Scientist: The target is a response regulator receiver protein from Desulfovibrio: MKRSILLQTGRPAVFAAFVEELERQGCAVTTVADAEACKKSVQGHAPALVVLDSASQEQAKQDVIDIMRVNALVHTAVVSDMPEDVFHDVMEGLGILASLPTSPAAEDARRVTRLLTELQA

The starting antibody Fv, numbered sequentially along each chain, is: VH: QVQLVQSGAEVKKPGASVKVSCKAFGYTSTDNLMHWVRQAPGQGLEWVGWIHPKWGIINYAQKFQGRVTMTRDTSISTAYMELSRLRSDDTAVYYCARPPGSLYHRGLMLYWGQGTMVTVSS VL: DIQMTQSPSSVSASVGDRVTIACRASQSNVEGYNWYQQRPGKAPQLLIYAASKLQSGVPSRFSGSGSGTDFTLTINSLQPEDFATYYCQQHYNNVWTFGGGTKLEIK

Backbone model:
Amino acid sequence: MKRSILLQTGRPAVFAAFVEELERQGCAVTTVADAEACKKSVQGHAPALVVLDSASQEQAKQDVIDIMRVNALVHTAVVSDMPEDVFHDVMEGLGILASLPTSPAAEDARRVTRLLTELQA
Amino acid sequence: QVQLVQSGAEVKKPGASVKVSCKAFGYTSTDNLMHWVRQAPGQGLEWVGWIHPKWGIINYAQKFQGRVTMTRDTSISTAYMELSRLRSDDTAVYYCARPPGSLYHRGLMLYWGQGTMVTVSS
Amino acid sequence: DIQMTQSPSSVSASVGDRVTIACRASQSNVEGYNWYQQRPGKAPQLLIYAASKLQSGVPSRFSGSGSGTDFTLTINSLQPEDFATYYCQQHYNNVWTFGGGTKLEIK
């Protein structure tokens, strides 16, 4: 099954390698610029994953909550510069699949697709 | 593992309110959604809404907007559903239900409370 | 919102029979469908999720199938403990919708 991935970012060029690898893995990637477009896209067609490149960590938390209010079954990944353990402490209970570095690379796309595959097993 | 224990049966008059509690025992009582589902006598299941106990996020079925309030007290691992301006057709068994401990399966209602009978007598 | 039509509303069958219960949604979605069993006087119990995956502890005589708008639950070699009401259920955009139920009576 072809996975749909929704990427919310104001910095699309930064994600070029990430998106290229997702597409090589068979994902269909749609990119939107802001939270409102993201919410509308989720509401119209539930993606397998929303990747959130929010302006701040507080905005990222709110963006995750907003996605949950639209469809609680949609998974999220969050761009963050926090160490993994700090990220999980701060974001506990929000059901975030993974954190991603601020300049995601192909290996981050492979990690994300691996995690999504494990969810389906 | 996870057990949900609900408050006892209630008999109410039309126009009153009822508040049903659901206490969770187990490791994931605050980390996932708590659904509320009702069933009128001899009828099918009807989803009322959900609350995320940790974050207080609420999602109500449209039919119940304006009459239902879902709250929680995380210190005692308890969720609440309050239904106001009761009518005779609100007579039902009210269930709480939650997904498995995995946050990835929020749409499933795996663990169910025993149900709370609410009777609205005219 | 999505409407679920479940049929038949009741069925009477003998031990050992094969029973099929159908569910139709008014709109297709990709999130899959769940099936619940409710024995008299008890809370419902999850049987099948994601259209065809058996919940842990559910006997292999239960199976689910379907895609798009049309889904089925099949019970092969019906047993006395299968006397219950069965509900299909789906989720779309944070709306949970149940079918009307199928009461299975064992002759």
């Amino acid at each position: 099954m072809k996975r749909s991935i929704l990427l919310q970012t104001g910095r699309p060029a930064v994600f070029a390698a990430f998106v290229e690898e997702l597409e090589r893995q068979g994902c269909a990637v749609t990119t939107v610029a802001d939270a409102e477009a993201c919410k509308k896209s989720v509401q119209g067609h539930a993606p397998a994953l929303v990747v959130l490149d929010s302006a701040s960590q507080e905005q990222a938390k709110q963006d995750v909550i907003d996605i949950m209010r639209v469809n609680a079954l949609v998974h999220t990944a969050v761009v963050s510069d926090m160490p993994e353990d700090v990220f999980h402490d701060v974001m506990e209970g929000l059901g975030i699949l993974a954190s991603l570095p601020t300049s995601p690379a192909a290996e981050d796309a492979r990690r994300v697709t691996r995690l999504l595959t494990e969810l389906q097993a | 593992q996870v057990q949900l224990v609900q408050s006892g049966a209630e008999v109410k008059k039309p126009g009153a309110s009822v508040k049903v509690s659901c206490k969770a025992f187990g490791y994931t009582s605050t980390d996932n959604l708590m659904h509320w589902v009702r069933q009128a006598p001899g009828q099918g299941l009807e989803w009322v809404g959900w609350i995320h106990p940790k974050w207080g996020i609420i999602n109500y079925a449209q039919k119940f907007q304006g009459r239902v309030t879902m709250t929680r007290d995380t210190s005692i691992s308890t969720a609440y559903m309050e239904l106001s301006r009761l009518r005779s057709d609100d007579t039902a068994v009210y269930y709480c239900a939650r997904p498995p401990g995995s946050l990835y399966h929020r749409g499933l209602m795996l663990y169910w409370g025993q149900g709370t009978m609410v009777t609205v007598s005219s | 919102d999505i409407q679920m039509t479940q049929s038949p509303s009741s069925v009477s069958a003998s031990v050992g029979d094969r029973v099929t219960i159908a569910c139709r949604a008014s709109q297709s979605n990709v999130e899959g469908y769940n099936w619940y069993q409710q024995r008299p006087g008890k809370a419902p119990q999850l049987l099948i999720y994601a259209a065809s995956k058996l919940q842990s502890g559910v006997p292999s005589r239960f199976s689910g199938s379907g895609s798009g708008t049309d889904f089925t639950l099949t019970i092969n070699s019906l047993q006395p403990e299968d006397f219950a009401t069965y509900y299909c259920q789906q989720h779309y955009n944070n709306v949970w919708t149940f079918g009307g139920g199928t009461k299975l009576e064992i002759k």

Colleague: Every structure and binding outcome we discuss is a computational prediction, not a measurement.

Scientist: What does VL N93→Q do in CDR-L3?

Colleague: It outperforms the starting design in silico and becomes the parent. Asparagine hydrogen-bonds to the backbone of target Q43. Glutamine keeps that bond, adds one to the backbone of target V42 and rests against Q43, although VH I57 loses touch with target R69. The extra methylene probably gives the amide better reach along this target helix.

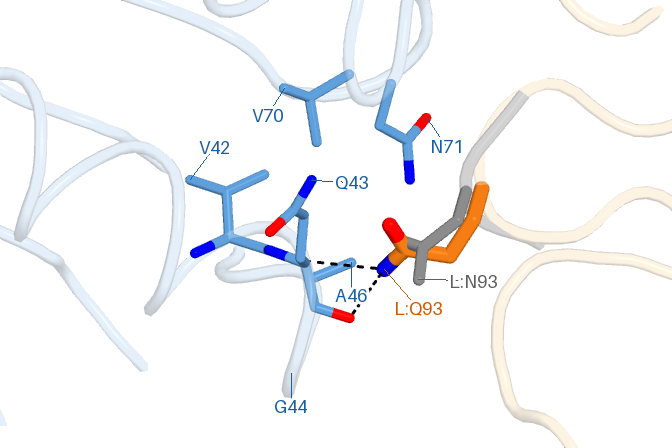
VL N93→Q beside target V42, Q43 and G44, with the old side chain in gray, the new one in orange and target residues in blue. Here and below, any dashes link polar atoms that lie close in one sampled model; the text follows the consensus of the predictions, so the two can differ.

Scientist: And next door, VL N94→S?

Colleague: That mutant underperforms the parent in silico. Asparagine hydrogen-bonds to the backbone of target M68, R69, V70 and A72, where a helix gives way to a loop, and lies against V70 and N71. Serine trades the M68 bond for one to N71 and loses the close packing, while VL Q93 gives up its new contacts. Serine seems too small to fill this site.

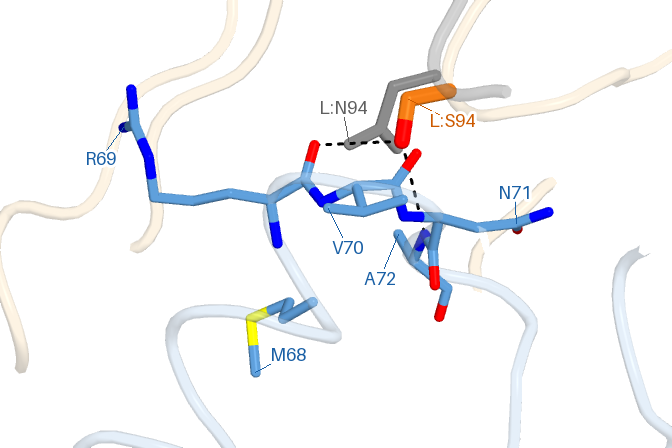
VL N94→S beside the target stretch from M68 to A72.

Scientist: How does VH G107→F fare in CDR-H3?

Colleague: In silico, it underperforms. Glycine only grazes target L73, whereas phenylalanine presses against it, and VL Q93 gains contact with target N71. Those gains don't explain the result. The loop may need glycine's small size or backbone freedom.

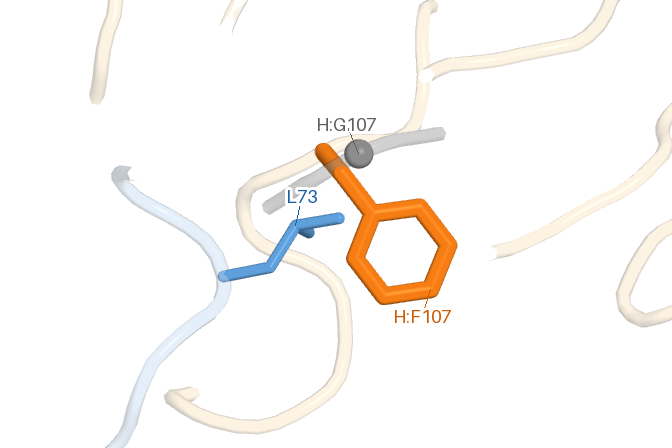
VH G107→F next to target L73.

Scientist: What about VL N94→Q?

Colleague: It underperforms in silico, so asparagine stays. The prediction doesn't settle on a reliable pose, so I can't say what becomes of the bonds to the target backbone. Taken with serine, it suggests that this site needs an amide at just asparagine's length.

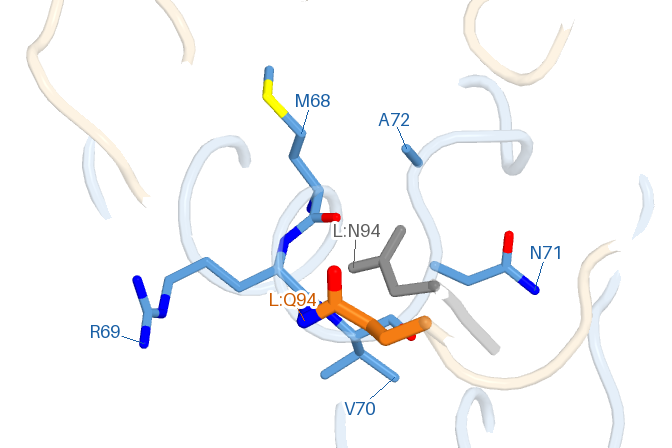
VL N94→Q with target M68, R69, V70, N71 and A72.

Scientist: What happens with VH Y104→K in CDR-H3?

Colleague: This mutant far outperforms the parent in silico and takes its place. Tyrosine lies against target L119. Lysine preserves that contact and adds a hydrogen bond to the backbone of target A121. Its flexible, positively charged side chain may suit the end of the target chain, near the acidic E118. Elsewhere, VH W55 gains contact with target I65 and G93, including a bond to the G93 backbone. VH W50 loses target M68 and VH K54 loses its salt bridge to target E92, so the effects extend well beyond one side chain.

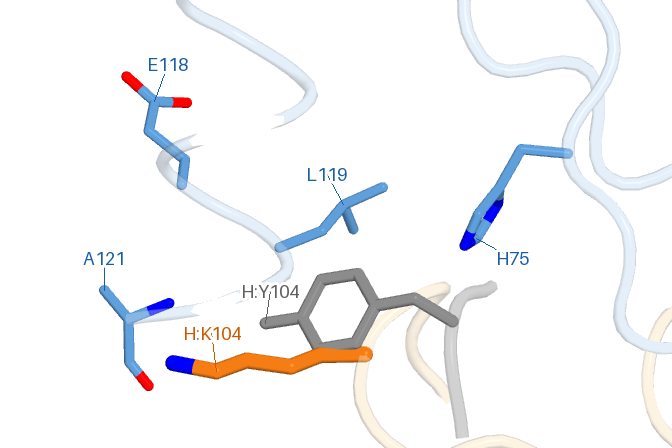
VH Y104→K among target H75, E118, L119 and A121.

Scientist: In the same loop, what does VH R106→H do?

Colleague: It underperforms by a wide margin in silico. Arginine lies along target L73 and hydrogen-bonds to its backbone and to target H75. Histidine merely brushes target L73 and L119. VH L33 also loses target A72, and VH W55 loses target G93. Histidine is probably too short to replace arginine's far-reaching hydrogen-bond donors.

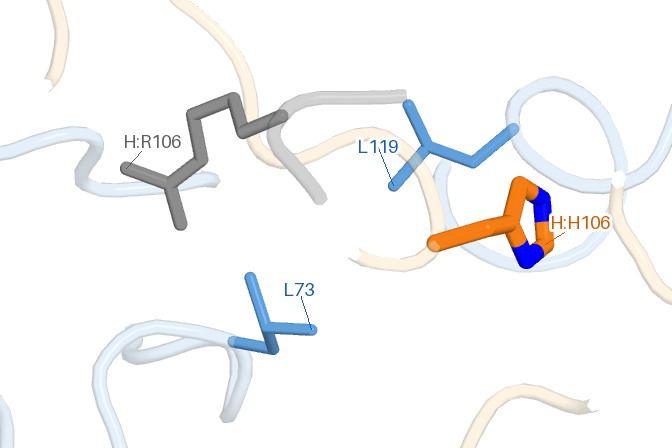
VH R106→H near target L73 and L119, with the old binder laid onto the new pose.

Scientist: And VH K104→L?

Colleague: The mutant heavily underperforms in silico, and lysine is kept. Leucine still meets target L119, but its side chain cannot hydrogen-bond to target A121. VH R106 also loses its hold on target L73, and VH W55 loses target I65. Since tyrosine, leucine and lysine all touch L119, I infer that lysine's advantage lies in its charged tip.

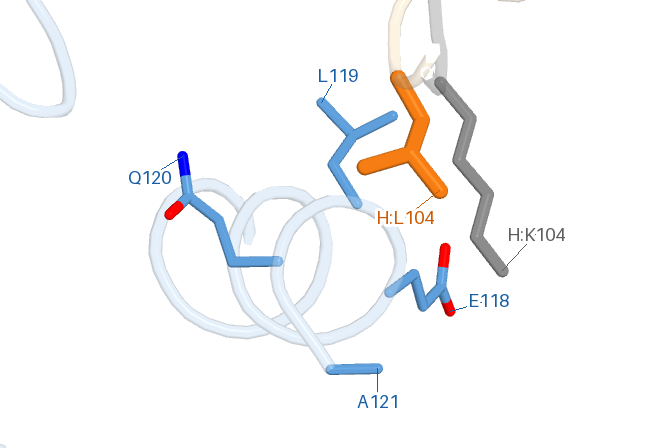
VH K104→L beside target E118, L119, Q120 and A121.

Scientist: Over in CDR-H1, how does VH D31→N compare?

Colleague: It comes out about level in silico, so the parent stands. Aspartate sits against target G93, while asparagine finds no lasting contact, and VH W55 loses target I65 and G93. Apparently neither those contacts nor the negative charge matter much here.

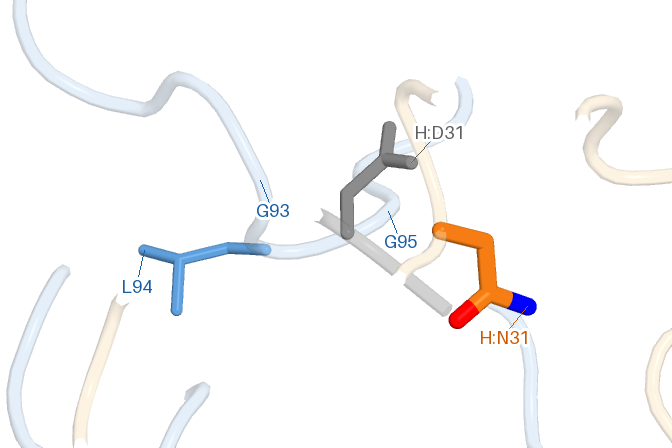
VH D31→N near target G93, L94 and G95.

Scientist: What about VL K53→M in CDR-L2?

Colleague: It roughly matches the parent in silico and isn't carried forward. Lysine only skims target Q120, and methionine has no consistent partner. The position seems too peripheral for the lost charge to count.

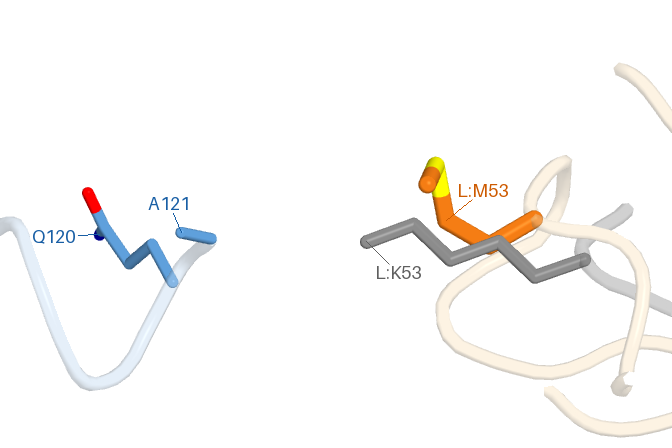
VL K53→M near target Q120 and A121.

Scientist: Back in CDR-H3, what comes of VH S102→G?

Colleague: It outperforms in silico and is the new parent. Neither serine nor glycine makes sustained contact with the target, so the contacts offer no explanation. Glycine might help the loop carrying VH K104 and R106 adopt a favorable shape, but that is conjecture.

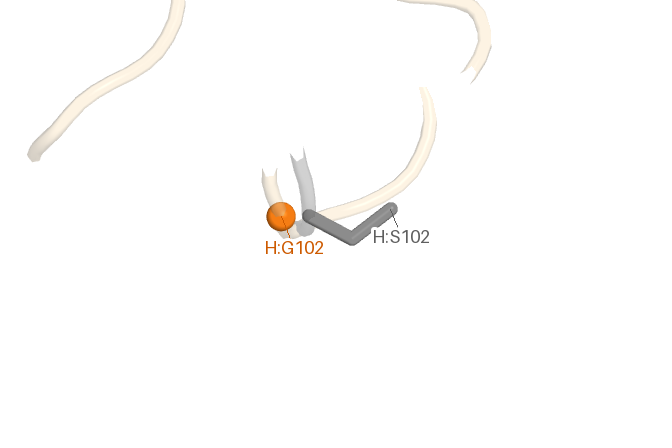
VH S102→G, with no target residue close enough to be drawn.

Scientist: How does VH G107→L do on that parent?

Colleague: It underperforms sharply in silico. Where glycine hardly reaches target L73, leucine contacts both A72 and L73, and VH K54 and W55 gain bonds to target E92. However, VH R106 loses its backbone bond and packing with L73, and VH L33 loses A72. Leucine may crowd out its neighbors. Phenylalanine underperforms without those losses, so the shared problem could be that this part of the loop tolerates bulk poorly.

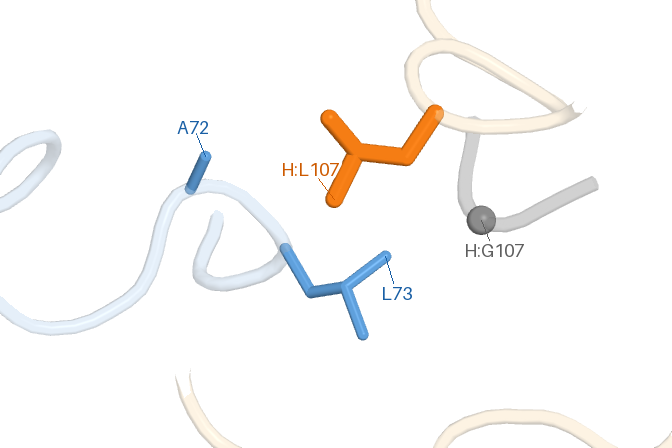
VH G107→L next to target A72 and L73.

Scientist: What does VH W50→D do in CDR-H2?

Colleague: That substitution underperforms in silico. Tryptophan rests on target A72, but aspartate makes no stable contact, and VH L33 loses A72 as well. A short, charged side chain is probably a poor cover for this nonpolar spot.

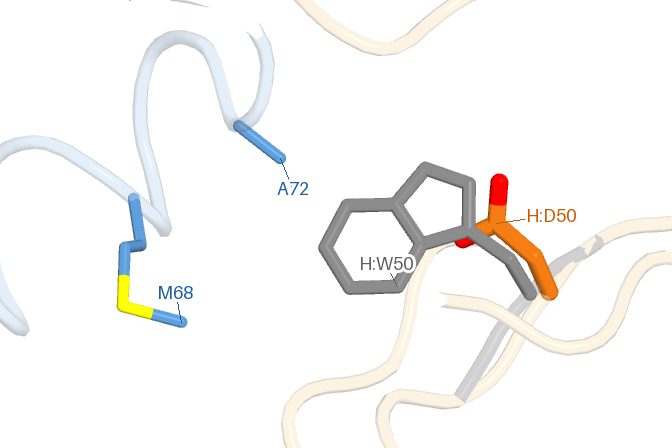
VH W50→D near target M68 and A72.

Scientist: And VH D31→E?

Colleague: There is essentially no change in silico, so aspartate remains. Glutamate touches target G93 just as aspartate does. Together with asparagine, it suggests that this position accepts modest changes in length or charge.

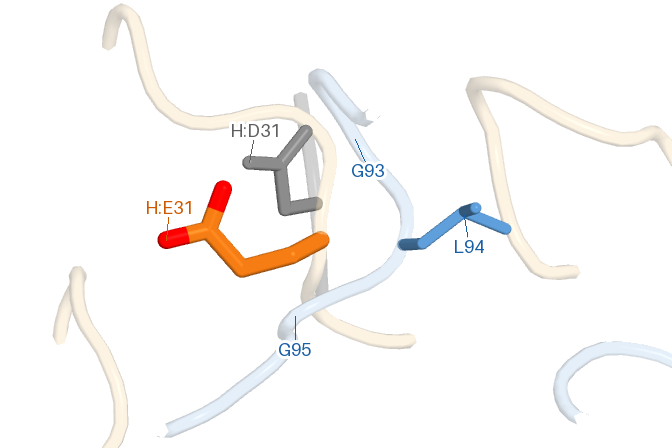
VH D31→E beside target G93, L94 and G95.

Scientist: What about VH W50→Y?

Colleague: It underperforms the parent in silico. Tyrosine keeps tryptophan's contact with target A72, and the differences appear in VL. There, E31 loses its hydrogen bond to target N71, and N94 loses its bond to the backbone of target M68. VL Q93 stops leaning on target Q43, though it gains a bond to the backbone of target G44. Tryptophan's larger ring may help seat both chains on the target, which neither replacement seems to do as well.

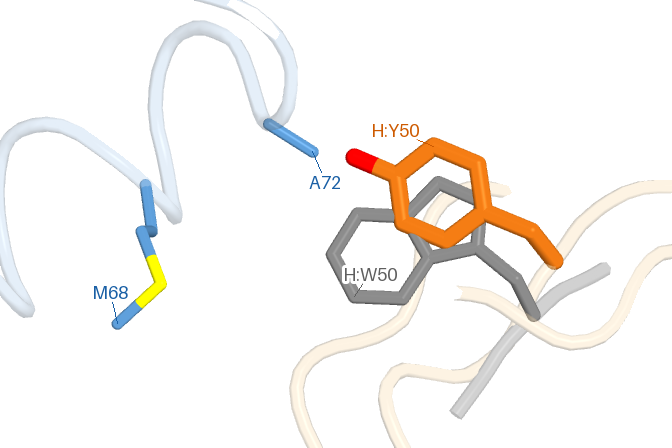
VH W50→Y near target M68 and A72.

Scientist: Which design is best overall?

Colleague: The one carrying VL N93→Q / VH S102→G / VH Y104→K. It far outperforms the start in silico, and its interface is predicted with confidence. Its sequence is: VH: QVQLVQSGAEVKKPGASVKVSCKAFGYTSTDNLMHWVRQAPGQGLEWVGWIHPKWGIINYAQKFQGRVTMTRDTSISTAYMELSRLRSDDTAVYYCARPPGGLKHRGLMLYWGQGTMVTVSS VL: DIQMTQSPSSVSASVGDRVTIACRASQSNVEGYNWYQQRPGKAPQLLIYAASKLQSGVPSRFSGSGSGTDFTLTINSLQPEDFATYYCQQHYQNVWTFGGGTKLEIK

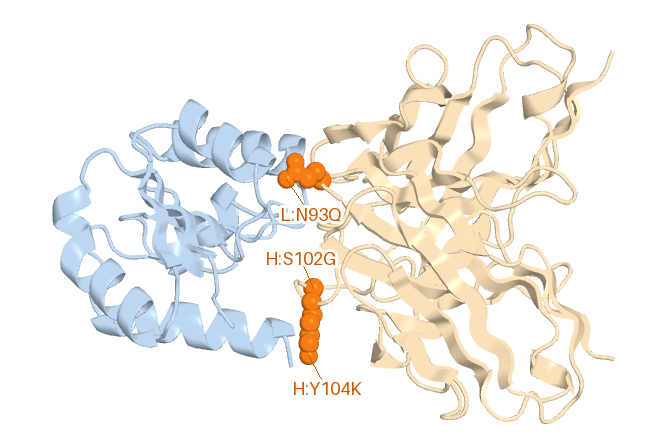
The whole final complex, with the target in pale blue, the binder in pale orange and the side chains that differ from the start as orange spheres.

Scientist: So what does this target want from a binder?

Colleague: The predictions favor polar side chains of the length needed to reach its exposed backbone. That means glutamine at VL 93 for target V42 and Q43, asparagine at VL 94 for the target stretch from M68 to A72, lysine at VH 104 for target A121, and arginine at VH 106 for target L73, with a further bond to H75. They also favor tryptophan at VH 50 over target A72, and glycine at VH 102 and 107. VH H52, W55, I57 and L103 and VL E31, H91 and W96 are also part of the modelled interface, though none of these mutants tests them, while VH 31 and VL 53 tolerate the substitutions tried.

The predictions disfavor bulk at VH 107, shorter or uncharged replacements at VH 104 and 106, a smaller residue at VH 50, and a longer or shorter one at VL 94. Added hydrophobic contact alone doesn't ensure better predicted binding, especially when it costs a hydrogen bond to the target's backbone.